# Fitting a minibinder to an SCP domain

A surface that mixes nonpolar side chains, charged groups and backbone amides poses a chemical problem: a binder must cover the nonpolar parts without stranding polar groups away from water. The site considered here, on an SCP domain-containing protein from Planctomycetota, presents such a mixture.

Target sequence: MIAKMAICAALLLAPVPQTGQKATAPKDPKKVETPNDTEKSKDVGKSKDVEESKRPDLLSIEVNIISYTNAERAKHGLPALQIDRGLMKSARGHAAWMARGRRLVHTNQPLAENIAMGQPHSSHAVRDWMSSAGHRANILSRAHQRIGVAAYRTPGGTIYWCQQFRQ

Starting 74-residue minibinder: MTREEMEALLRRMVREAREKGSVSKKAPSGVDPMDLRRLFDELKASGKLPEAEDVSFFITLKDDGSFILKFEKR

Modelled complex:
């Protein structure tokens, strides 16, 4: 959207594309927003938390989804999934799109994906995925090495959750 | 599924969640879960489902296209 005006580029810096990027819907002042997750990211401290906490381009809720996911993998003897920048961008775009349209629909990209809506915190979303056999299989797959995640809240307070996986 | 049928389903699920703390079920065929969620939100906002004031409604979508509905008392 740039307006073309390269001016936007200046800001770009994408410093926090997630939040600073205007998750932009062009004229949507009823923007979706990333939710406040009251659980701390400290539990990520095992495998990726240092790397994730050094990633200013990730929101706490995103770090928490990843850390809860990797904690489940660790319980099953699996290596932690690595954050993939492309999957982060893909998951963010998809979760925002779902929240804006109030629809729960898988991406059309050929990748493994877990989605949900309504849970108030990242731990609830991961708990619910782990209690569903197909979703649990995505989290615990030995074929997956990389992950991207996102969460977006509608003006009415409903949160749409997304995690995407790849080799 | 008609609106009346969806309302009956929501009331039953809310009642079960209040009795058991939570309930999860695969969405029945013939209903769009997003229609159920929209109706749930409407009924709560209008005061026509007061027993749901402390009940949350969650939806997850599985890879095979099926939906899991969860209602949780809180």
């Amino acid at each position: 959207m740039i307006a073309k005006m390269a001016i936007c580029a200046a800001l770009l810096l994408a410093p926090v594309p997630q939040t600073g990027q205007k998750a932009t819907a062009p004229k949507d002042p009823k923007k979706v927003e990333t939710p406040n997750d009251t659980e701390k990211s400290k539990d990520v401290g095992k495998s990726k938390d240092v790397e994730e906490s050094k990633r200013p381009d990730l929101l706490s809720i995103e770090v928490n989804i990843i850390s809860y996911t990797n904690a489940e993998r660790a319980k099953h003897g699996l290596p932690a999934l690595q954050i993939d920048r492309g999957l982060m961008k893909s998951a963010r775009g998809h979760a925002a799109w779902m929240a804006r349209g109030r629809r729960l629909v898988h991406t059309n990209q050929p990748l493994a994906e877990n989605i949900a809506m309504g849970q108030p915190h990242s731990s609830h979303a991961v708990r619910d995925w782990m209690s569903s056999a197909g979703h649990r299989a995505n989290i615990l797959s030995r074929a997956h090495q990389r992950i991207g995640v996102a969460a977006y809240r509608t003006p009415g307070g409903t949160i749409y959750w997304c995690q995407q996986f790849r080799q | 599924m008609t609106r009346e049928e969806m309302e009956a389903l929501l009331r039953r699920m809310v009642r079960e969640a209040r009795e058991k703390g939570s309930v999860s079920k695969k969405a029945p065929s013939g209903v769009d879960p997003m229609d159920l969620r929209r109706l749930f939100d409407e009924l709560k906002a209008s005061g026509k489902l007061p027993e749901a004031e402390d009940v949350s409604f969650f939806i997850t979508l599985k890879d095979d296209g099926s939906f899991i509905l969860k209602f949780e008392k809180r």

All structures and outcomes here are computed, so each verdict describes the quality of a predicted interface that no experiment has tested. Each trial modifies the current lead, the best design so far, and is compared with it. Substitutions are always in the binder, and residues numbered above 74 always belong to the target.

## Trial 1: Leu61Ala and Glu72Val

Leu61 lies in binder strand 2 and Glu72 in strand 3. Neither has assignable contacts, because the starting design cannot be placed reliably on the target.

The variant scores about level with the start, which remains the current lead. It does adopt a defined position: Ala61 rests against target Leu104 and Ile115, and its backbone hydrogen-bonds to His135 and the Ile115 backbone. Val72 finds no lasting partner. These contacts do not explain the lack of gain.

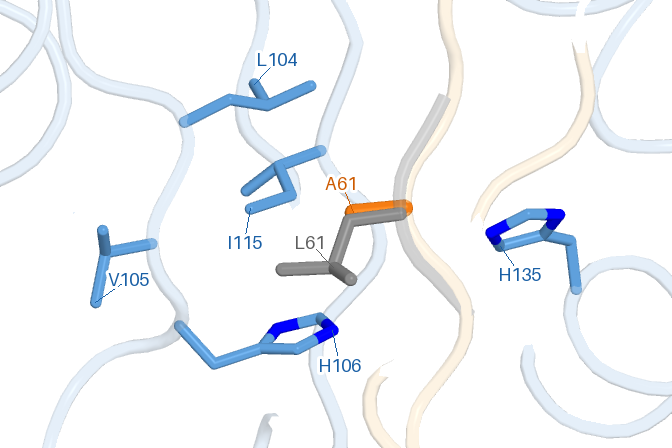
Leu61Ala, with the old side chain in gray, the new one in orange, and target residues including Leu104, Ile115 and His135 in blue. Throughout, dashed lines are the polar contacts of just the one model drawn; the text goes by what most predictions agree on, which may be fewer bonds.

## Trial 2: Thr60Val, Asp63Glu and Glu72Gln

These substitutions remove a hydroxyl from strand 2, lengthen an acidic loop residue and neutralize position 72. The original contacts are again unknown. The result scores below the current lead and has no dependable placement, leaving the cause open.

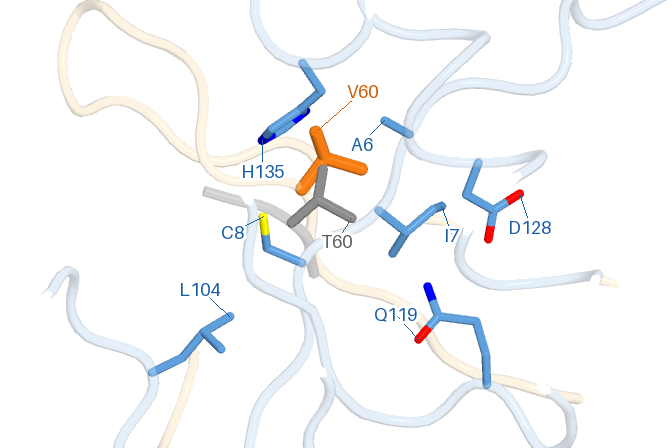
Thr60Val, with target residues including Leu104, Gln119, Asp128 and His135.

## Trial 3: Thr60Ile and Glu72Arg

In the same unplaced design, Thr60 becomes larger and nonpolar while position 72 reverses its charge. This pair also scores below the current lead, and no reliable contacts emerge to explain why.

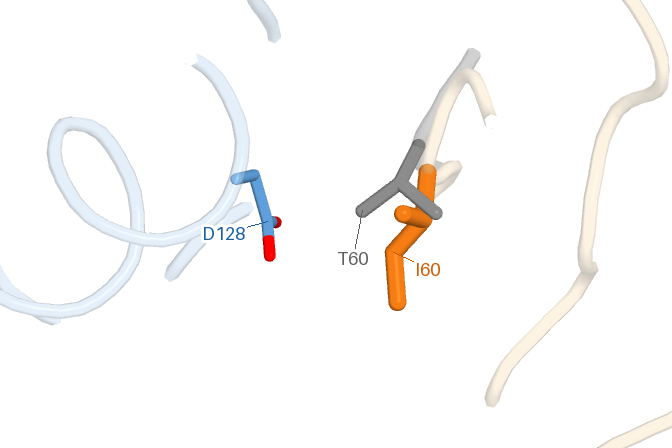
Thr60Ile in superposed models, with target Asp128.

## Trial 4: Arg37Tyr and Ile59Leu

An aromatic ring replaces a positive charge in helix 2, and a side-chain branch moves away from the backbone in strand 2. Neither original residue has a known partner.

The variant scores far above the start and becomes the current lead. Tyr37 lies against target Met117 and Thr158, while Leu59 touches Met117 and forms a backbone-to-backbone hydrogen bond with it. Covering the methionine while pairing with its strand probably anchors the binder, although the two contributions cannot be separated.

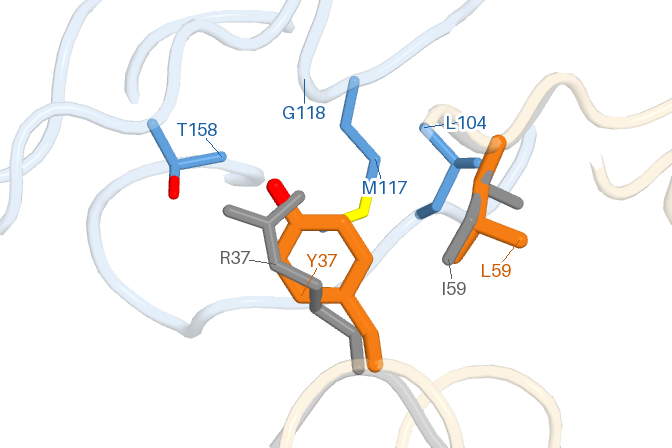
Arg37Tyr and Ile59Leu, with target Leu104, Met117, Gly118 and Thr158.

## Trial 5: Leu59Pro and Glu72Ala

Leu59 supplies the backbone bond to target Met117, and Glu72 now forms a salt bridge with Arg127. With proline and alanine in their places, the design scores far below the current lead and loses its defined position. Proline lacks an amide hydrogen and distorts strands, a plausible cause, but the missing salt bridge may also matter.

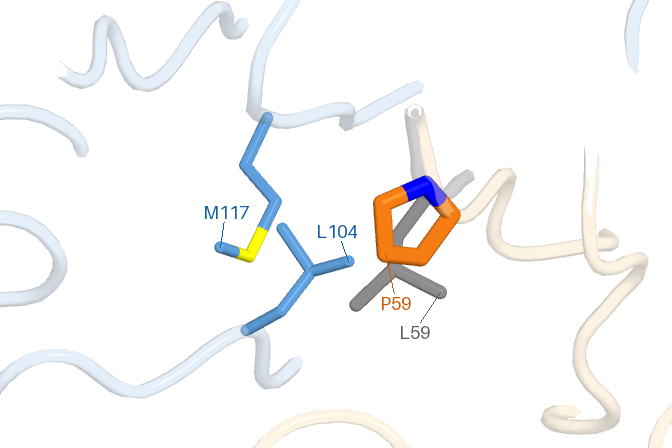
Leu59Pro in superposed models, with target Leu104 and Met117.

## Trial 6: Met34Lys and Phe67Ala

Met34 in helix 2 touches target Met117, and Phe67 in strand 3 covers Leu104. The variant scores far below the current lead and no longer docks convincingly. Adding a charge at one nonpolar contact and removing a ring from another probably leaves this patch poorly matched.

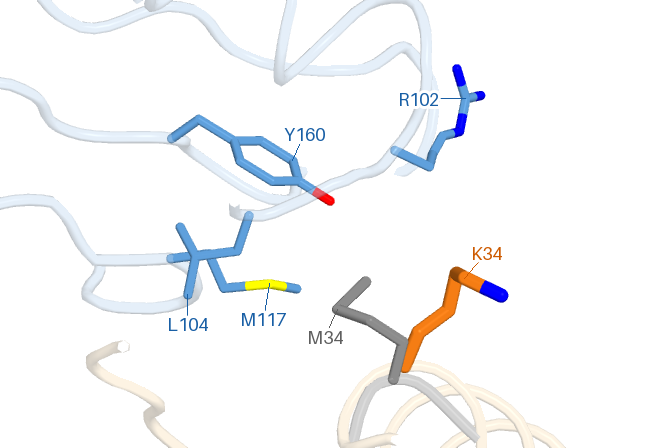
Met34Lys in superposed models, with target Arg102, Leu104, Met117 and Tyr160.

## Trial 7: Phe57Ser and Lys70His

Phe57 in strand 2 only grazes target Gly118. Lys70 in strand 3 forms a salt bridge with Asp128, although it also lies near the positive Arg127.

Replacing both gives a design that scores far below the current lead, with no settled orientation. Histidine, shorter and mostly neutral, is unlikely to preserve the bridge, and the phenylalanine may have supported the binder's own fold.

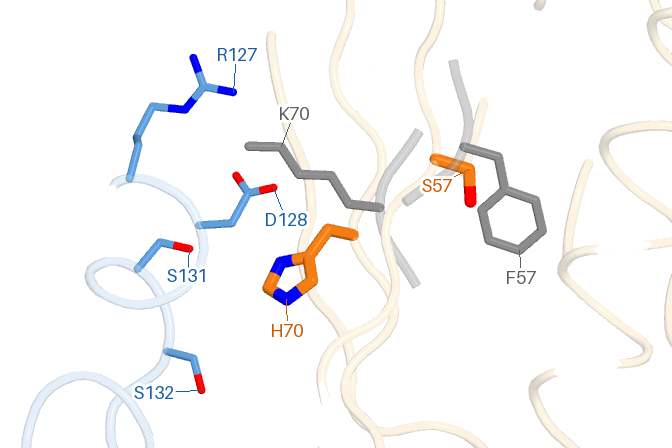
Phe57Ser and Lys70His, with target Arg127, Asp128, Ser131 and Ser132.

## Trial 8: Phe58Leu, Thr60Glu and Phe67Ile

Phe58 in strand 2 lies across the target loop of Gly118, Gln119 and Pro120. Thr60 touches Ala116, and Phe67 meets Leu104.

The combination scores far below the current lead, and its placement becomes uncertain. The loss of flat aromatic surfaces could be responsible, as could the cost of burying a carboxylate at position 60.

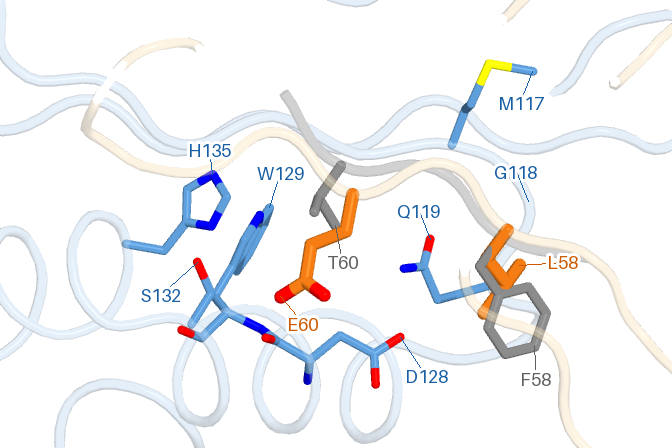
Phe58Leu and Thr60Glu in superposed models, with target residues including Gly118, Gln119, Asp128 and Trp129.

## Trial 9: Met34Trp, Lys62Leu and Asp63Asn

Met34 contacts target Met117, the backbone of Lys62 in strand 2 hydrogen-bonds to His106, and Asp63 brushes His106, Glu113 and Asn138. This variant scores far below the current lead and yields no trustworthy complex. Tryptophan may be too bulky beside Met117, but the other substitutions cannot be excluded.

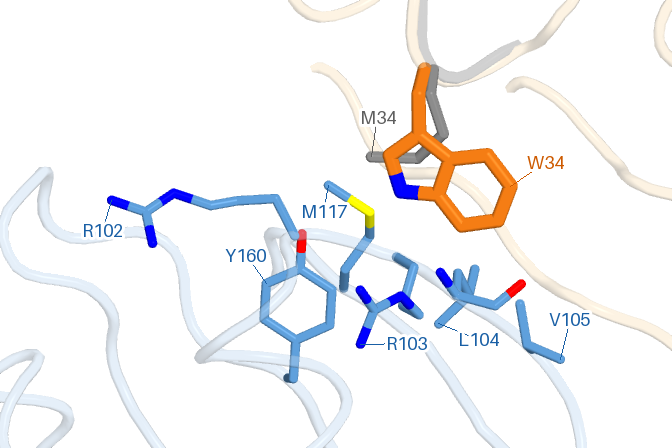
Met34Trp in superposed models, with target residues including Arg102, Leu104 and Met117.

## Trial 10: Arg38Glu and Arg74Gln

Arg38 in helix 2 just reaches target Arg102, while the terminal Arg74 has no persistent contact.

The pair scores above the current lead and is carried forward. Neither new residue touches the target steadily, so direct contacts do not explain the gain. Relief of repulsion near Arg102 is one possibility.

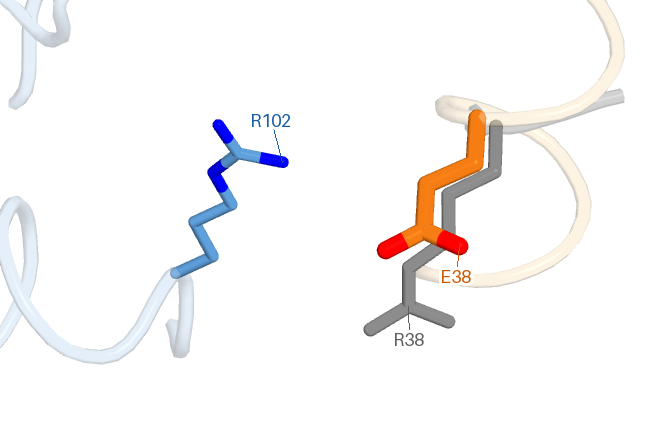
Arg38Glu, with target Arg102.

## Trial 11: Leu59Ile, Leu61Phe and Lys70Met

Leu59 pairs with target Met117, and Lys70 with Asp128. Leu61 sits among Leu104, Val105, His106 and Ile115, its backbone hydrogen-bonded to His106 and His135.

Together the substitutions score far below the current lead, and the binder cannot be positioned with confidence. Phenylalanine may crowd position 61, and methionine cannot form a salt bridge.

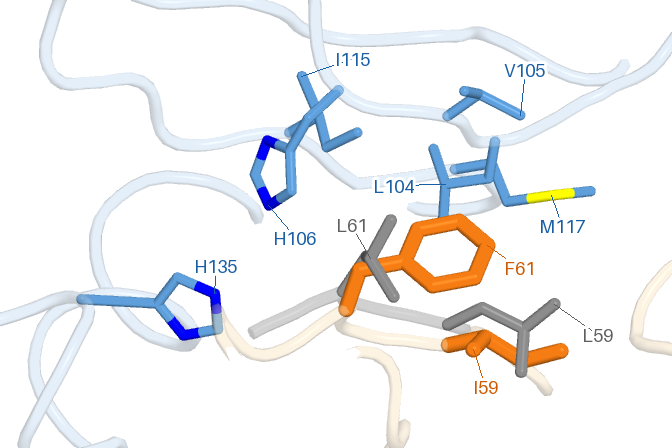
Leu59Ile and Leu61Phe in superposed models, with target residues including Leu104, His106, Ile115 and Met117.

## Trial 12: Leu59Ile and Leu61Ala

The same leucines change, one beside target Met117 and the other beside Leu104 and Ile115, with position 61 now shrinking. The design scores above the current lead and replaces it.

Ile59 keeps the Met117 interactions and also reaches Leu104. Ala61 touches Leu104 and Ile115, retains the bond to His135 and gains a backbone-to-backbone hydrogen bond with Ile115. A small side chain plausibly lets the strands draw together. Alanine brings no net gain in trial 1, however, so any benefit seems to depend on context. Ile59 alone now looks an unlikely cause of the loss in trial 11.

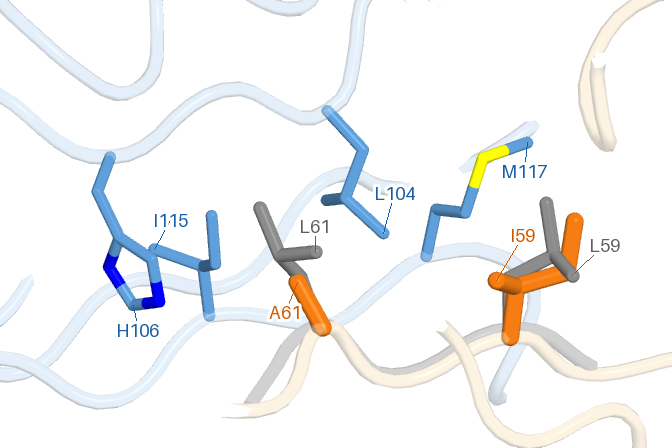
Leu59Ile and Leu61Ala in superposed models, with target Leu104, His106, Ile115 and Met117.

## Trial 13: Met34Val and Ser56Gln

Met34 rests on target Met117, whereas Ser56 in strand 2 has no regular partner. Scoring above the current lead, this variant takes its place.

Val34 contacts Arg102 and Arg103 as well as Met117, and Gln56 skims Pro120. Binder Glu38 now forms a salt bridge with Arg102. A compact nonpolar residue may let helix 2 settle against this target loop, which would also fit the losses with lysine and tryptophan.

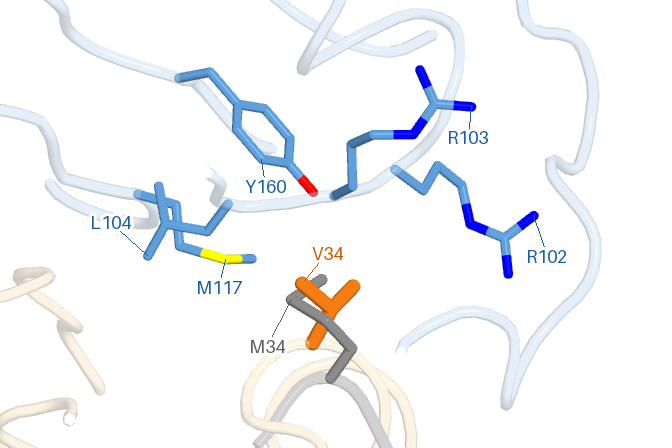
Met34Val, with target residues including Arg102, Arg103 and Met117.

## Trial 14: Lys20Asn, Asp63Ser and Phe67Tyr

Lys20 in helix 1 makes no sustained target contact. Asp63 lightly touches His106, Glu113 and Asn138, and Phe67 covers Leu104.

The result scores above the current lead, and all three substitutions are kept. Tyr67 preserves the packing and adds a hydrogen bond to the Leu104 backbone, while Ser63 only grazes His106 and Asn20 has no partner. The added hydroxyl is the likeliest contributor, although it is not tested alone.

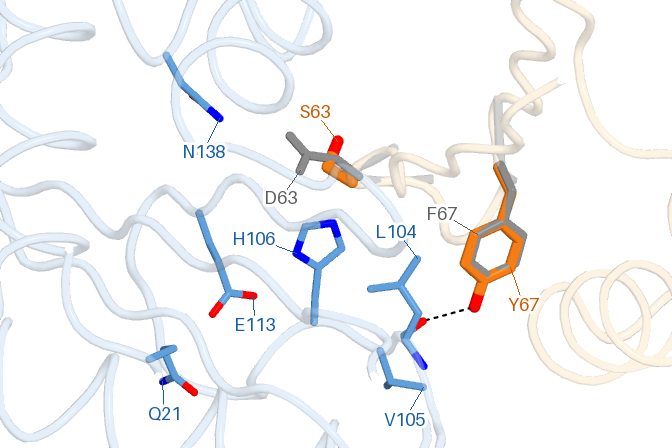
Asp63Ser and Phe67Tyr, with target residues including Leu104, His106, Glu113 and Asn138.

## Trial 15: Phe40Leu, Ser46Thr and Phe58Trp

Phe40 and Ser46 in helix 2 lack stable target contacts, and Phe58 spans the loop from Gly118 to Pro120.

This set scores below the current lead. Trp58 nevertheless keeps the loop contacts, reaches His124 and hydrogen-bonds to the Gly118 backbone, while Leu40 and Thr46 remain unengaged. The contacts alone do not account for the decline.

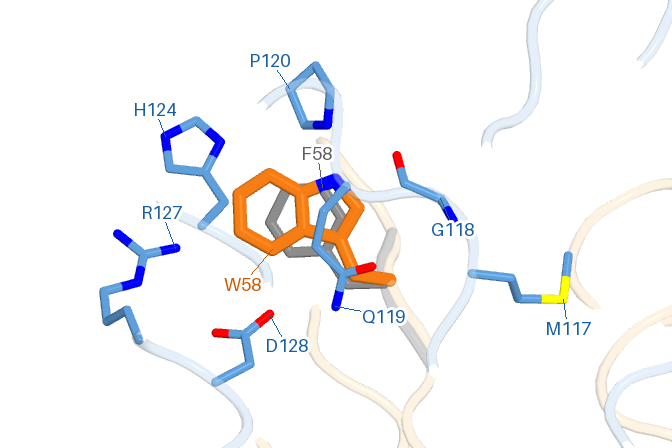
Phe58Trp, with target residues including Gly118, Gln119, Pro120 and His124.

## Trial 16: Phe58Trp and Tyr67His

Phe58, on the same target loop, now changes alongside Tyr67, which touches and hydrogen-bonds to Leu104. Again the variant scores below the current lead.

Trp58 covers the loop, bonds to the Gly118 backbone and touches Asp128, and His67 keeps both Leu104 interactions. Tryptophan is common to both losses, suggesting that its bulk carries a cost, though neither trial isolates it. Additional contacts need not make a better interface.

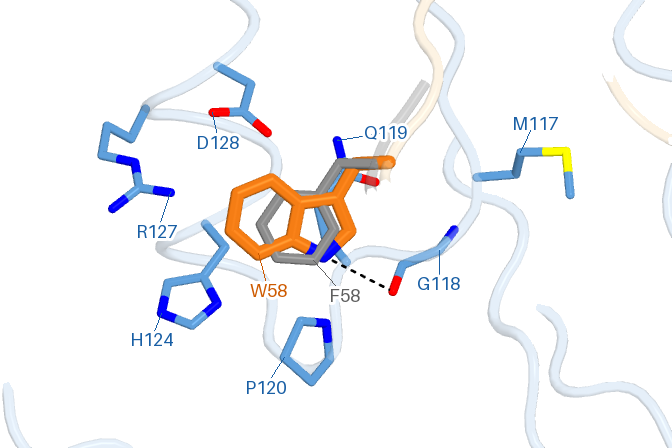
Phe58Trp, with target residues including Gly118, Pro120 and Asp128.

## Trial 17: Ile59Leu and Lys70Leu

Ile59 touches target Leu104 and Met117, and Lys70 pairs with Asp128. With leucine at both positions, the design scores far below the current lead.

Leu59 keeps the Met117 interactions but loses Leu104, and Leu70 lies against Asp128 without balancing its charge. Because earlier leads accommodate Leu59, the lost salt bridge is the stronger suspect. The large losses in variants carrying His70 or Met70 agree with this reading.

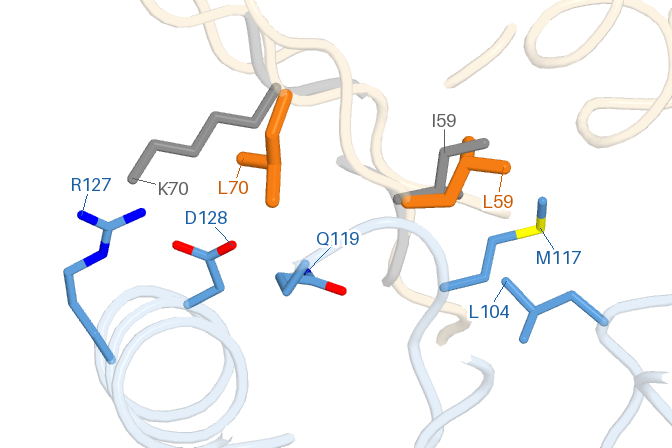
Ile59Leu and Lys70Leu, with target residues including Leu104, Met117, Arg127 and Asp128.

## What this target wants from a binder

The best design overall comes from trial 14. It scores far above the start and has a confidently predicted interface. It carries Lys20Asn, Met34Val, Arg37Tyr, Arg38Glu, Ser56Gln, Leu61Ala, Asp63Ser, Phe67Tyr and Arg74Gln, with position 59 back at its original isoleucine.

Final sequence: MTREEMEALLRRMVREARENGSVSKKAPSGVDPVDLYELFDELKASGKLPEAEDVQFFITAKSDGSYILKFEKQ

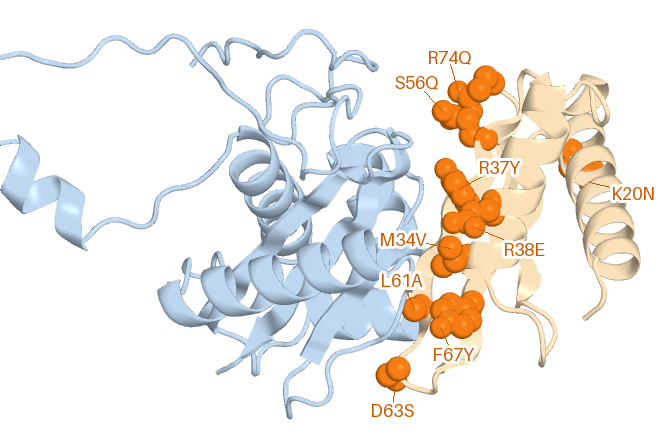
The final complex, with the target in pale blue, the binder in pale orange and side chains that differ from the start as orange spheres.

The predictions favor a binder strand whose backbone pairs with target Ile115 and Met117, with a small alanine at 61 and a branched nonpolar isoleucine at 59. Along that strand, Phe58 covers the loop from Gly118 to Pro120, Thr60 meets Trp129, and the Lys62 backbone bonds to His106.

Around the strand, they favor compact Val34 and aromatic Tyr37 over target Met117, and Tyr67 offering Leu104 both a ring and a hydrogen bond. Complementary charges complete the interface: binder Glu38, Lys70 and Glu72 pair with target Arg102, Asp128 and Arg127, respectively.

The predictions disfavor proline at 59, phenylalanine at 61, lysine or tryptophan at 34, nonaromatic residues at 67, and the tested replacements of Phe57, Phe58, Thr60 and Lys70. Because every trial combines substitutions, these preferences for individual positions remain inferences.